Client: The target is an anti-sigma regulatory factor from Eubacteriales: MSGNFDEITINLPKKAEYLSFVRLTVSGLVSKIGFDIDTVEDIKVVVSEICSRIVSSDCDPNQYYDIKFKLYKDGFQAVFKVPHCLAQCLFEGDSGEFAKAIISSLTDEFSITCSDNCIITIGKNLGDSVNG

The starting nanobody is: EVQLVESGGGLVKPGGSLRLSCAASGFAVGDVDMAWFRQAPGKEREFVSAISPRGATEYADSVKGRFTISRDNAKNSLYLQMNSLRAEDTAVYYCAAQVYNDDGLLTIYWGQGTLVTVSS

Backbone model:
């Protein structure tokens, strides 16, 4: 994914009741990129999985979190900036390994990179989805 | 009621093959994320392989090229074909299903496990 992109950021309370809003938002944002419906559903699953873990975590006192969406002509990224303490516990245990495996299987990019805070990035390229 | 029942474990020599089965009830295997995990004696349970509703698969590095995850939606079953088995593959193998509730919160269902022993 490269070139020009639109960036949209949403700020959400850490409450499970807003996970359906996230899924709906992702669906609306990525529909313009030309992904097939199965790929749209995959992106929704991945974003929702990460959000669900943020919402369920006790490791972070913050009451809100951000999701940054980057919409490229040929792809999509979702970016989560999280405190270091949250990143350390977000994918712990059997549940976390299961989640990472599913995220990896459904995306072209999945990374967690840390400095002062940690950045979780998932990405999906249109070319890979349509064999382009 | 969700149930997962593994079968197909047993004793096999190094280099051999086994096929594990997991019969599911209470949900359709094609609708949820499914996985195999394993637990070797004295070790923590570890991820082996996963398959998504659409059929996307993922494997732990230690089993790539040797193990194949699959499912049969008509029989509502998950499978793990294990080839070129090694002593380090000895473990209890667990079938798992990851289901989100209406609020989007995660629940994992586990089977009872089936023992695979790889020994010369």
């Amino acid at each position: 994914m490269s070139g020009n992109f639109d960036e949209i950021t949403i700020n959400l309370p850490k409450k499970a009741e807003y996970l359906s809003f996230v899924r709906l938002t992702v669906s609306g944002l990525v529909s313009k990129i030309g992904f097939d419906i199965d790929t749209v559903e995959d992106i929704k699953v991945v974003v929702s999985e990460i959000c669900s873990r943020i919402v369920s975590s006790d490791c972070d006192p913050n009451q809100y979190y951000d999701i940054k969406f980057k919409l490229y002509k040929d792809g999509f990224q979702a970016v989560f900036k999280v405190p270091h303490c949250l990143a350390q516990c977000l994918f712990e245990g059997d549940s976390g390994e299961f989640a990472k495996a599913i995220i990896s299987s459904l995306t072209d990019e999945f990374s967690i990179t840390c400095s002062d805070n940690c950045i979780i990035t998932i990405g999906k390229n249109l070319g890979d989805s349509v064999n382009g | 009621e969700v149930q997962l029942v593994e079968s197909g474990g047993g004793l096999v020599k190094p280099g051999g093959s086994l096929r594990l089965s997991c019969a599911a009830s209470g949900f359709a295997v094609g609708d949820v994320d499914m996985a195999w995990f394993r637990q070797a004696p004295g070790k923590e349970r570890e991820f082996v392989s996963a398959i998504s509703p659409r059929g996307a698969t993922e494997y732990a590095d230690s089993v790539k090229g040797r193990f194949t995850i699959s499912r049969d939606n008509a029989k509502n079953s998950l499978y793990l074909q294990m080839n070129s088995l090694r002593a380090e593959d000895t473990a209890v193998y667990y079938c798992a299903a990851q289901v989100y509730n209406d609020d989007g919160l995660l629940t994992i269902y586990w089977g009872q496990g089936t023992l695979v022993t790889v020994s010369s």

Consultant: Every structure and binding effect here comes from a computational prediction, not from a laboratory measurement.

Client: Numbering sequentially along each chain, the first mutant has glutamine in place of Arg54, a CDR2 residue that touches target Asp38 and salt-bridges to Asp42. Does binding get worse or better?

Consultant: Worse, most likely, so the start remains our template. No reliable pose emerges, but glutamine may be a poorer partner for that acidic patch.

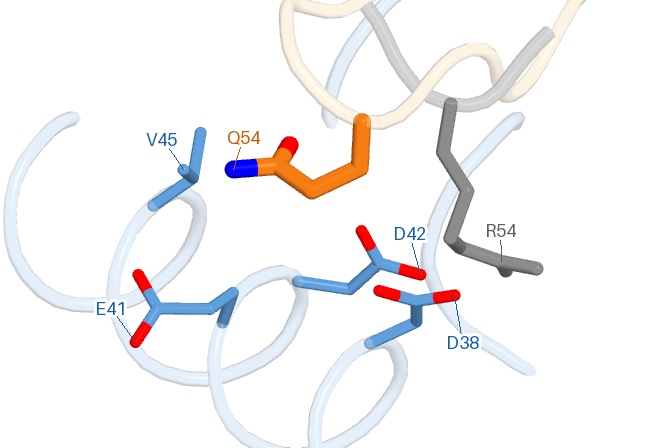
Glutamine in place of Arg54 near target Asp38 and Asp42, with the old side chain gray, the new orange and target residues blue. Throughout, dashed lines are the polar contacts of just the one model drawn; the text counts only contacts that most of the models share.

Client: Should I prioritize tryptophan in place of Ala96 with leucine in place of Ala97? In CDR3, the first rests against target Phe98 and the second grazes it.

Consultant: No, predicted binding falls sharply. The model cannot place this binder confidently; perhaps the added bulk does not fit.

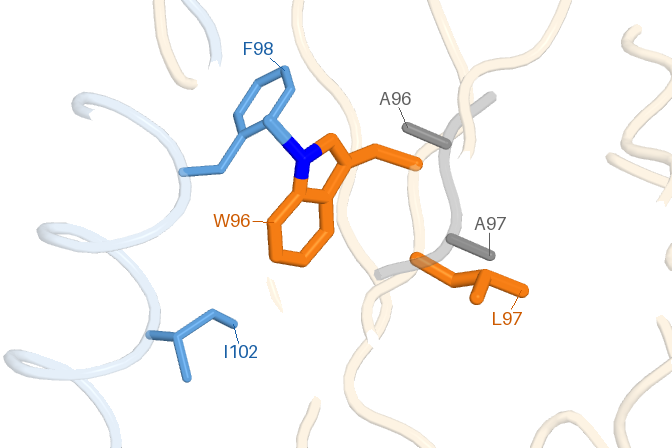
Tryptophan and leucine in place of Ala96 and Ala97, near target Phe98 and Ile102.

Client: Would you expect leucine in place of Glu58, which contacts target Ala101, to loosen the hold?

Consultant: Yes, the predicted hold loosens greatly. With no trustworthy pose, I can only suggest that this CDR2 site prefers a polar side chain.

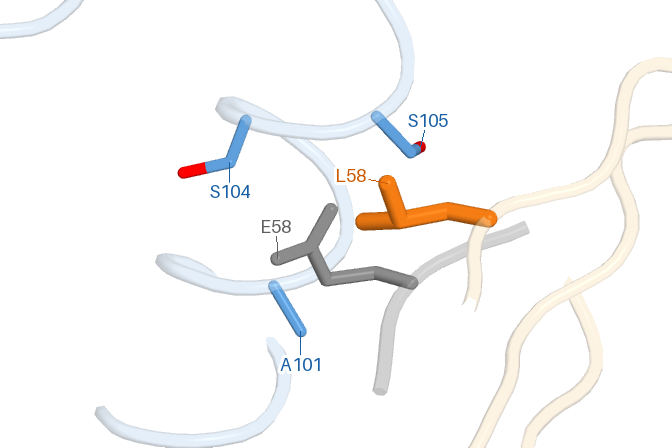
Leucine in place of Glu58, near target Ala101 and Ser105.

Client: Binder Gln98 touches target Phe98, and binder Tyr100 hydrogen-bonds to target Glu49. Do glutamate in place of Gln98 and glycine in place of Tyr100 improve complementarity?

Consultant: Yes, modelled binding improves, and this becomes the template. The glutamate still touches Phe98 and salt-bridges to target Arg53, though near the like-charged Glu49. The glycine has no steady contact, while binder Asp103 reaches target Ala16 and binder Leu105 reaches target Ser52 and Val55. CDR3 may settle better, but neither swap can be credited alone.

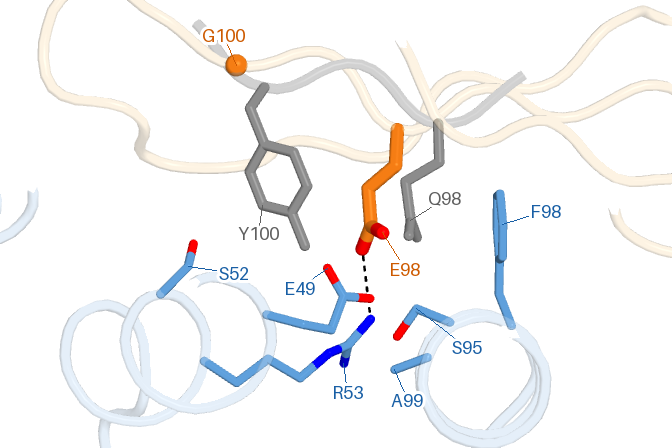
Glutamate and glycine in place of Gln98 and Tyr100, near target Glu49, Arg53 and Phe98.

Client: Take valine in place of Glu58, which touches target Ala101, with tyrosine in place of Ala97, which grazes target Phe98. Stronger binder, weaker binder or no change?

Consultant: A much weaker binder is predicted, with no dependable pose. Lost polarity or added bulk could be responsible.

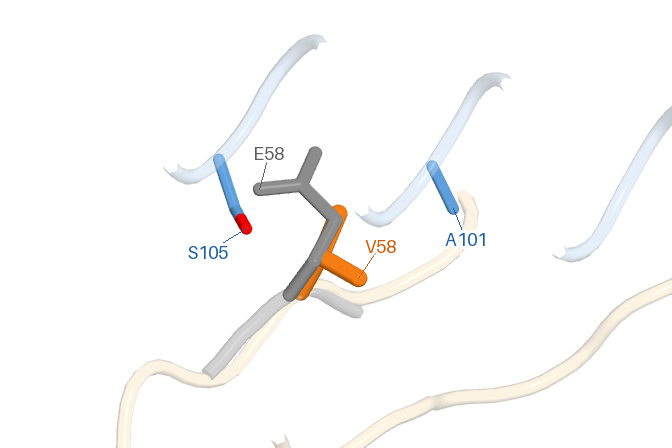
Valine in place of Glu58, near target Ala101 and Ser105.

Client: Is binding worse or better with proline in place of Asp33? This CDR1 aspartate lies against target Phe98 and Ile102, close to Glu49.

Consultant: Far better, the model predicts, so proline joins the template. It keeps both hydrophobic contacts and removes a negative charge beside Glu49, probably relieving repulsion. Its ring may also steady the loop.

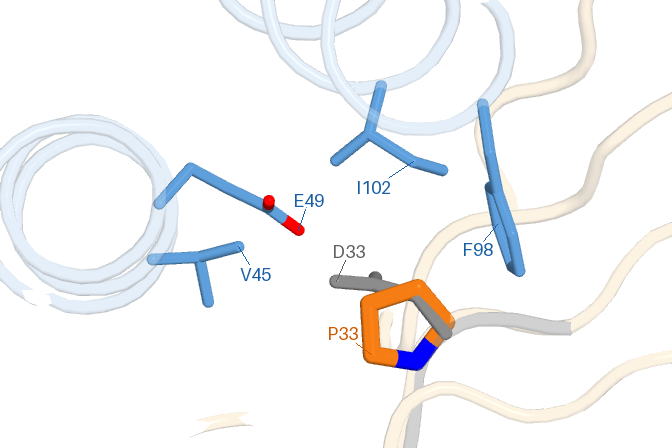
Proline in place of Asp33, near target Glu49, Phe98 and Ile102.

Client: Should I prioritize arginine in place of Gly100, which has no lasting target contact?

Consultant: There is no particular reason to; computed binding is about the same, and glycine stays. The arginine meets target Arg23, where like charges may cancel any packing gain, and binder Leu105 loses target Leu19.

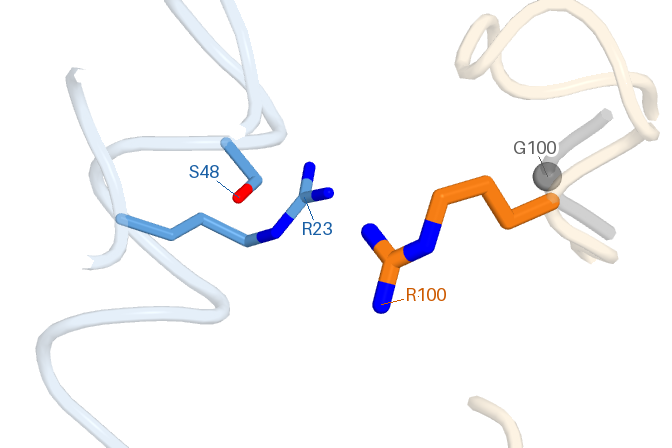
Arginine in place of Gly100, near target Arg23 and Ser48.

Client: Consider isoleucine in place of Ala50, serine in place of Glu98 and glutamate in place of Asp103. On the target, the alanine skims Phe98, Ala101 and Ile102, the old glutamate contacts Arg53 and Phe98, and the aspartate touches Ala16. Would the hold loosen?

Consultant: No, it is predicted to tighten, and all three enter the template. Isoleucine packs against the residues alanine only skimmed, serine hydrogen-bonds to target Glu49, and Glu103 keeps the Ala16 contact. Better filling and less repulsion plausibly outweigh the losses, including salt bridges to target Arg53 and Asp38, though each swap's share is unknown.

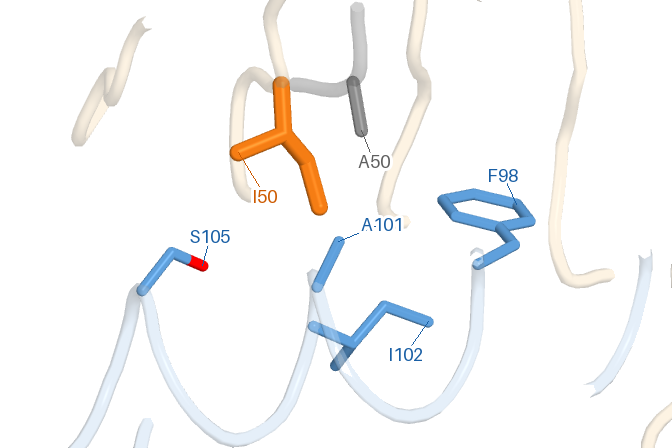
Isoleucine in place of Ala50, near target Phe98, Ala101 and Ile102.

Client: Does tyrosine in place of Pro53, which just brushes target Val45, improve complementarity?

Consultant: No, predicted binding worsens. Tyrosine lies against target Glu41 and Val45 and hydrogen-bonds to Asp42, but binder Ser52 loses target Leu106 and binder Arg54 stops packing against Asp42. The new contacts seem to come at the neighbors' expense.

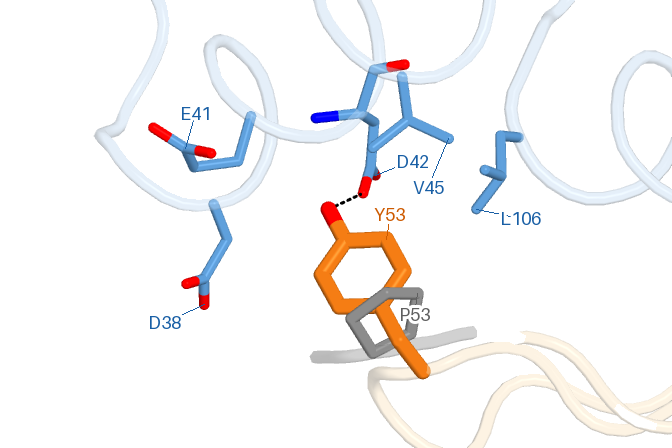
Tyrosine in place of Pro53, near target Glu41, Asp42 and Val45.

Client: How would you sort glutamine in place of Ser98, which hydrogen-bonds to target Glu49: stronger, weaker or no change?

Consultant: Much weaker, by prediction. Glutamine touches target Phe98 but loses that bond, while binder Leu105 loses target Leu19 and binder Leu106 loses its backbone bond to target Ser52. The longer side chain may unseat CDR3.

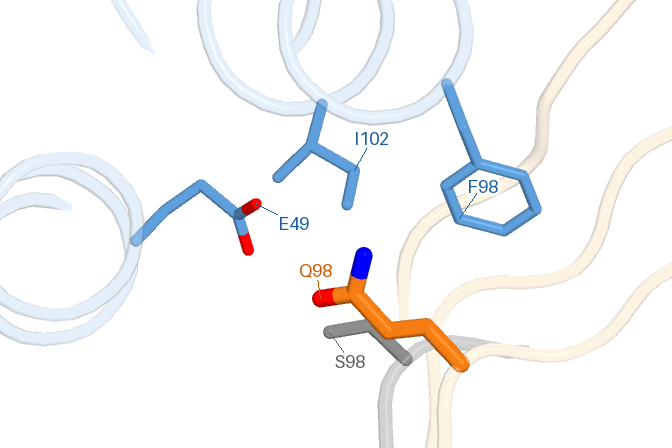
Glutamine in place of Ser98, near target Glu49 and Phe98.

Client: Suppose that swap comes with methionine in place of Ile51, which lacks steady target contact, and aspartate in place of Gly104, which skims target Leu19 and Ser52. Worse or better than the template?

Consultant: Far worse, most likely. Neither methionine nor aspartate engages the target steadily, and binder Ile50 loses target Phe98. Glutamine does bond to target Glu49 here, so that bond alone appears insufficient.

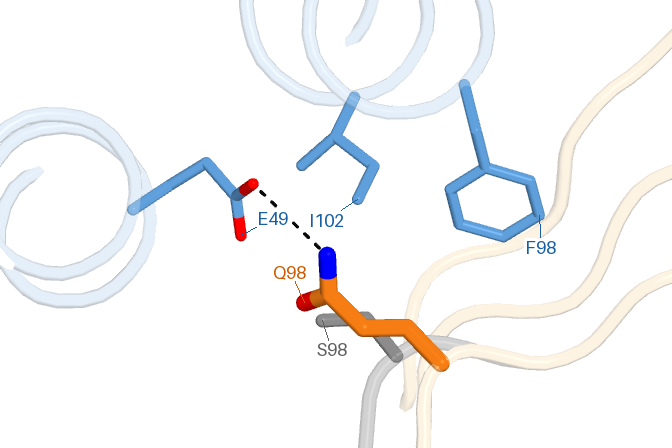
Glutamine in place of Ser98, near target Glu49, Phe98 and Ile102.

Client: Should I prioritize glutamine in place of Ser98, arginine in place of Gly100 and aspartate in place of Glu103? The serine bonds to target Glu49, the glycine has no steady partner, and the glutamate touches target Ala16.

Consultant: No, expected binding drops steeply. Glutamine keeps the bond and contacts target Phe98 and Ile102, arginine meets the target's like-charged Arg23, and aspartate scarcely reaches Ala16. Glutamine is the main suspect, given its effect alone.

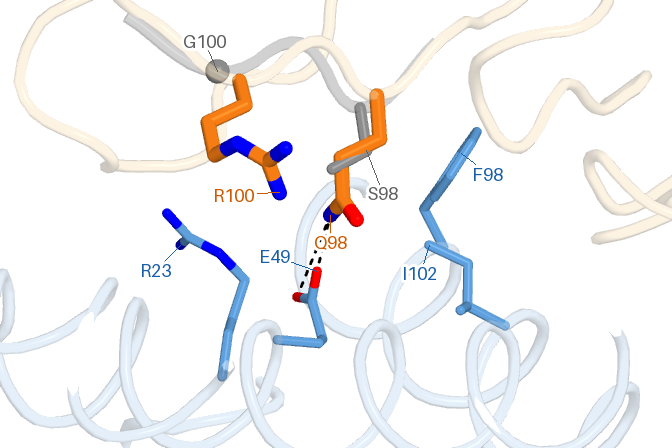
Glutamine and arginine in place of Ser98 and Gly100, near target Arg23, Glu49 and Phe98.

Client: Would asparagine in place of Pro33, with aspartate in place of Glu103, loosen the hold? The old residues touch target Ile102 and Ala16, respectively.

Consultant: Yes, it loosens in the model. Asparagine still meets Ile102, but aspartate only grazes Ala16, and binder Leu106 loses target Ser48. Either lost rigidity or shorter reach could matter.

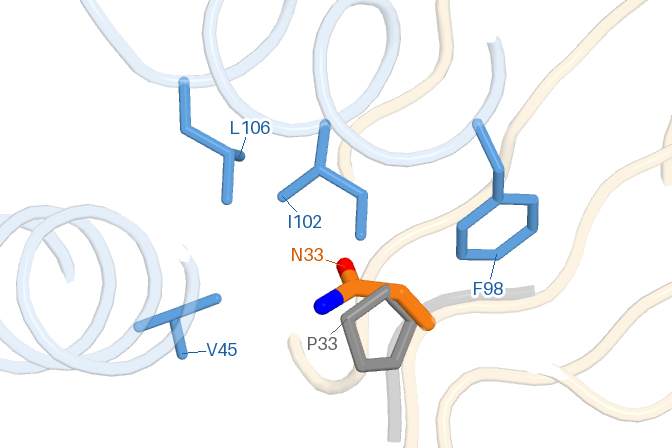
Asparagine in place of Pro33, near target Phe98 and Ile102.

Client: Does histidine in place of Arg54 improve complementarity? The arginine touches target Asp38 and salt-bridges to Asp42.

Consultant: No, predicted binding is essentially unchanged, and the template keeps arginine. Histidine still touches Asp38 and hydrogen-bonds to Asp42, suggesting the salt bridge is replaceable.

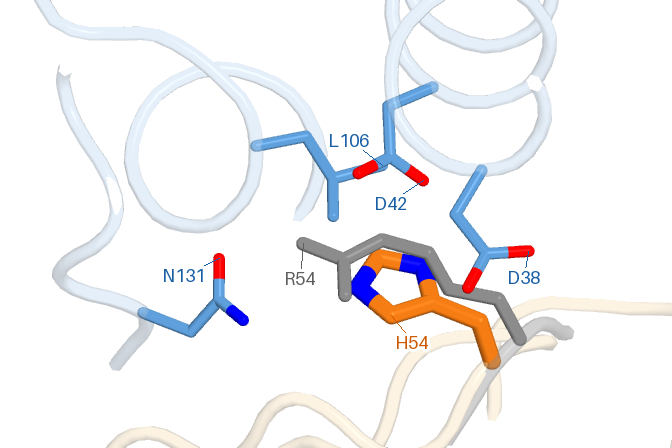
Histidine in place of Arg54, near target Asp38 and Asp42.

Client: Which bin takes tryptophan in place of Ser98, the partner of target Glu49: stronger, weaker or no change?

Consultant: Much weaker, as computed. No convincing pose forms; the large ring probably lacks room.

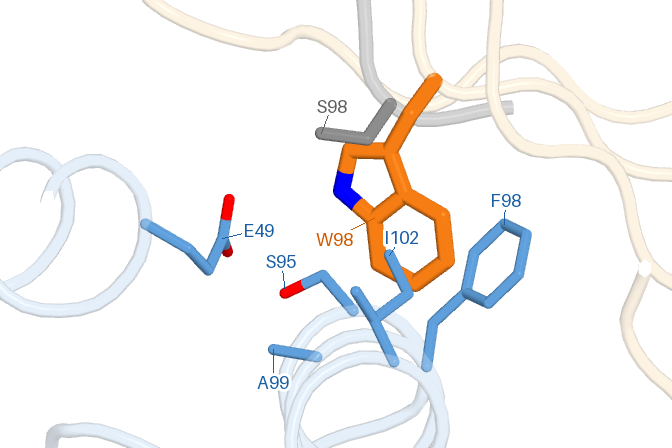
Tryptophan in place of Ser98, near target Glu49 and Phe98.

Client: Is binding worse or better with alanine in place of Ile50, glutamine in place of Ser98 and aspartate in place of Gly104? On the target, isoleucine contacts Phe98, Ala101 and Ile102, serine bonds to Glu49, and glycine skims Leu19 and Ser52.

Consultant: Far worse is the prediction, and the binder shifts position. Alanine only brushes Ala101 and Ile102, glutamine trades Glu49 for Phe98, and aspartate hardly reaches Leu19. Poorer hydrophobic filling may compound the glutamine's cost.

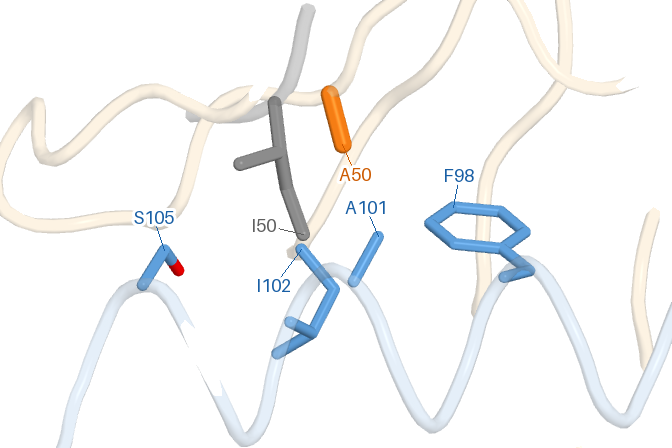
Alanine in place of Ile50, near target Phe98, Ala101 and Ile102.

Client: Which design comes out best overall?

Consultant: The template carrying Pro33, Ile50, Ser98, Gly100 and Glu103, predicted to bind far better than the start, with a confidently modelled interface: EVQLVESGGGLVKPGGSLRLSCAASGFAVGDVPMAWFRQAPGKEREFVSIISPRGATEYADSVKGRFTISRDNAKNSLYLQMNSLRAEDTAVYYCAASVGNDEGLLTIYWGQGTLVTVSS

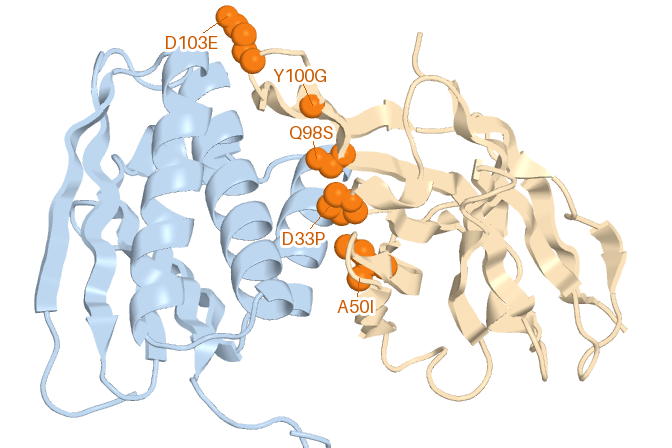
The whole final complex, with the target pale blue, the binder pale orange and side chains that differ from the start as orange spheres.

Client: What does this target want from a binder?

Consultant: The predictions favor nonpolar cover for the target's helical Phe98, Ala101 and Ile102, supplied by binder Pro33, Ile50 and Ile108 and framework Phe37, Phe47 and Trp110. Binder Leu105 covers target Ala16, Leu19 and Val55, while binder Leu106 lies against target Ser48 and Ser52.

They also favor polar partners for the target's acids: arginine or histidine at binder position 54 for Asp42, a small serine at 98 for Glu49, and Arg45, never varied, for Asp94.

On the binder, they argue against aspartate at 33, tyrosine at 53, glutamine at 54, hydrophobic replacements for Glu58, and glutamine or tryptophan at 98. Bulk at 96 and 97 also looks unfavorable, though that rests only on combined swaps.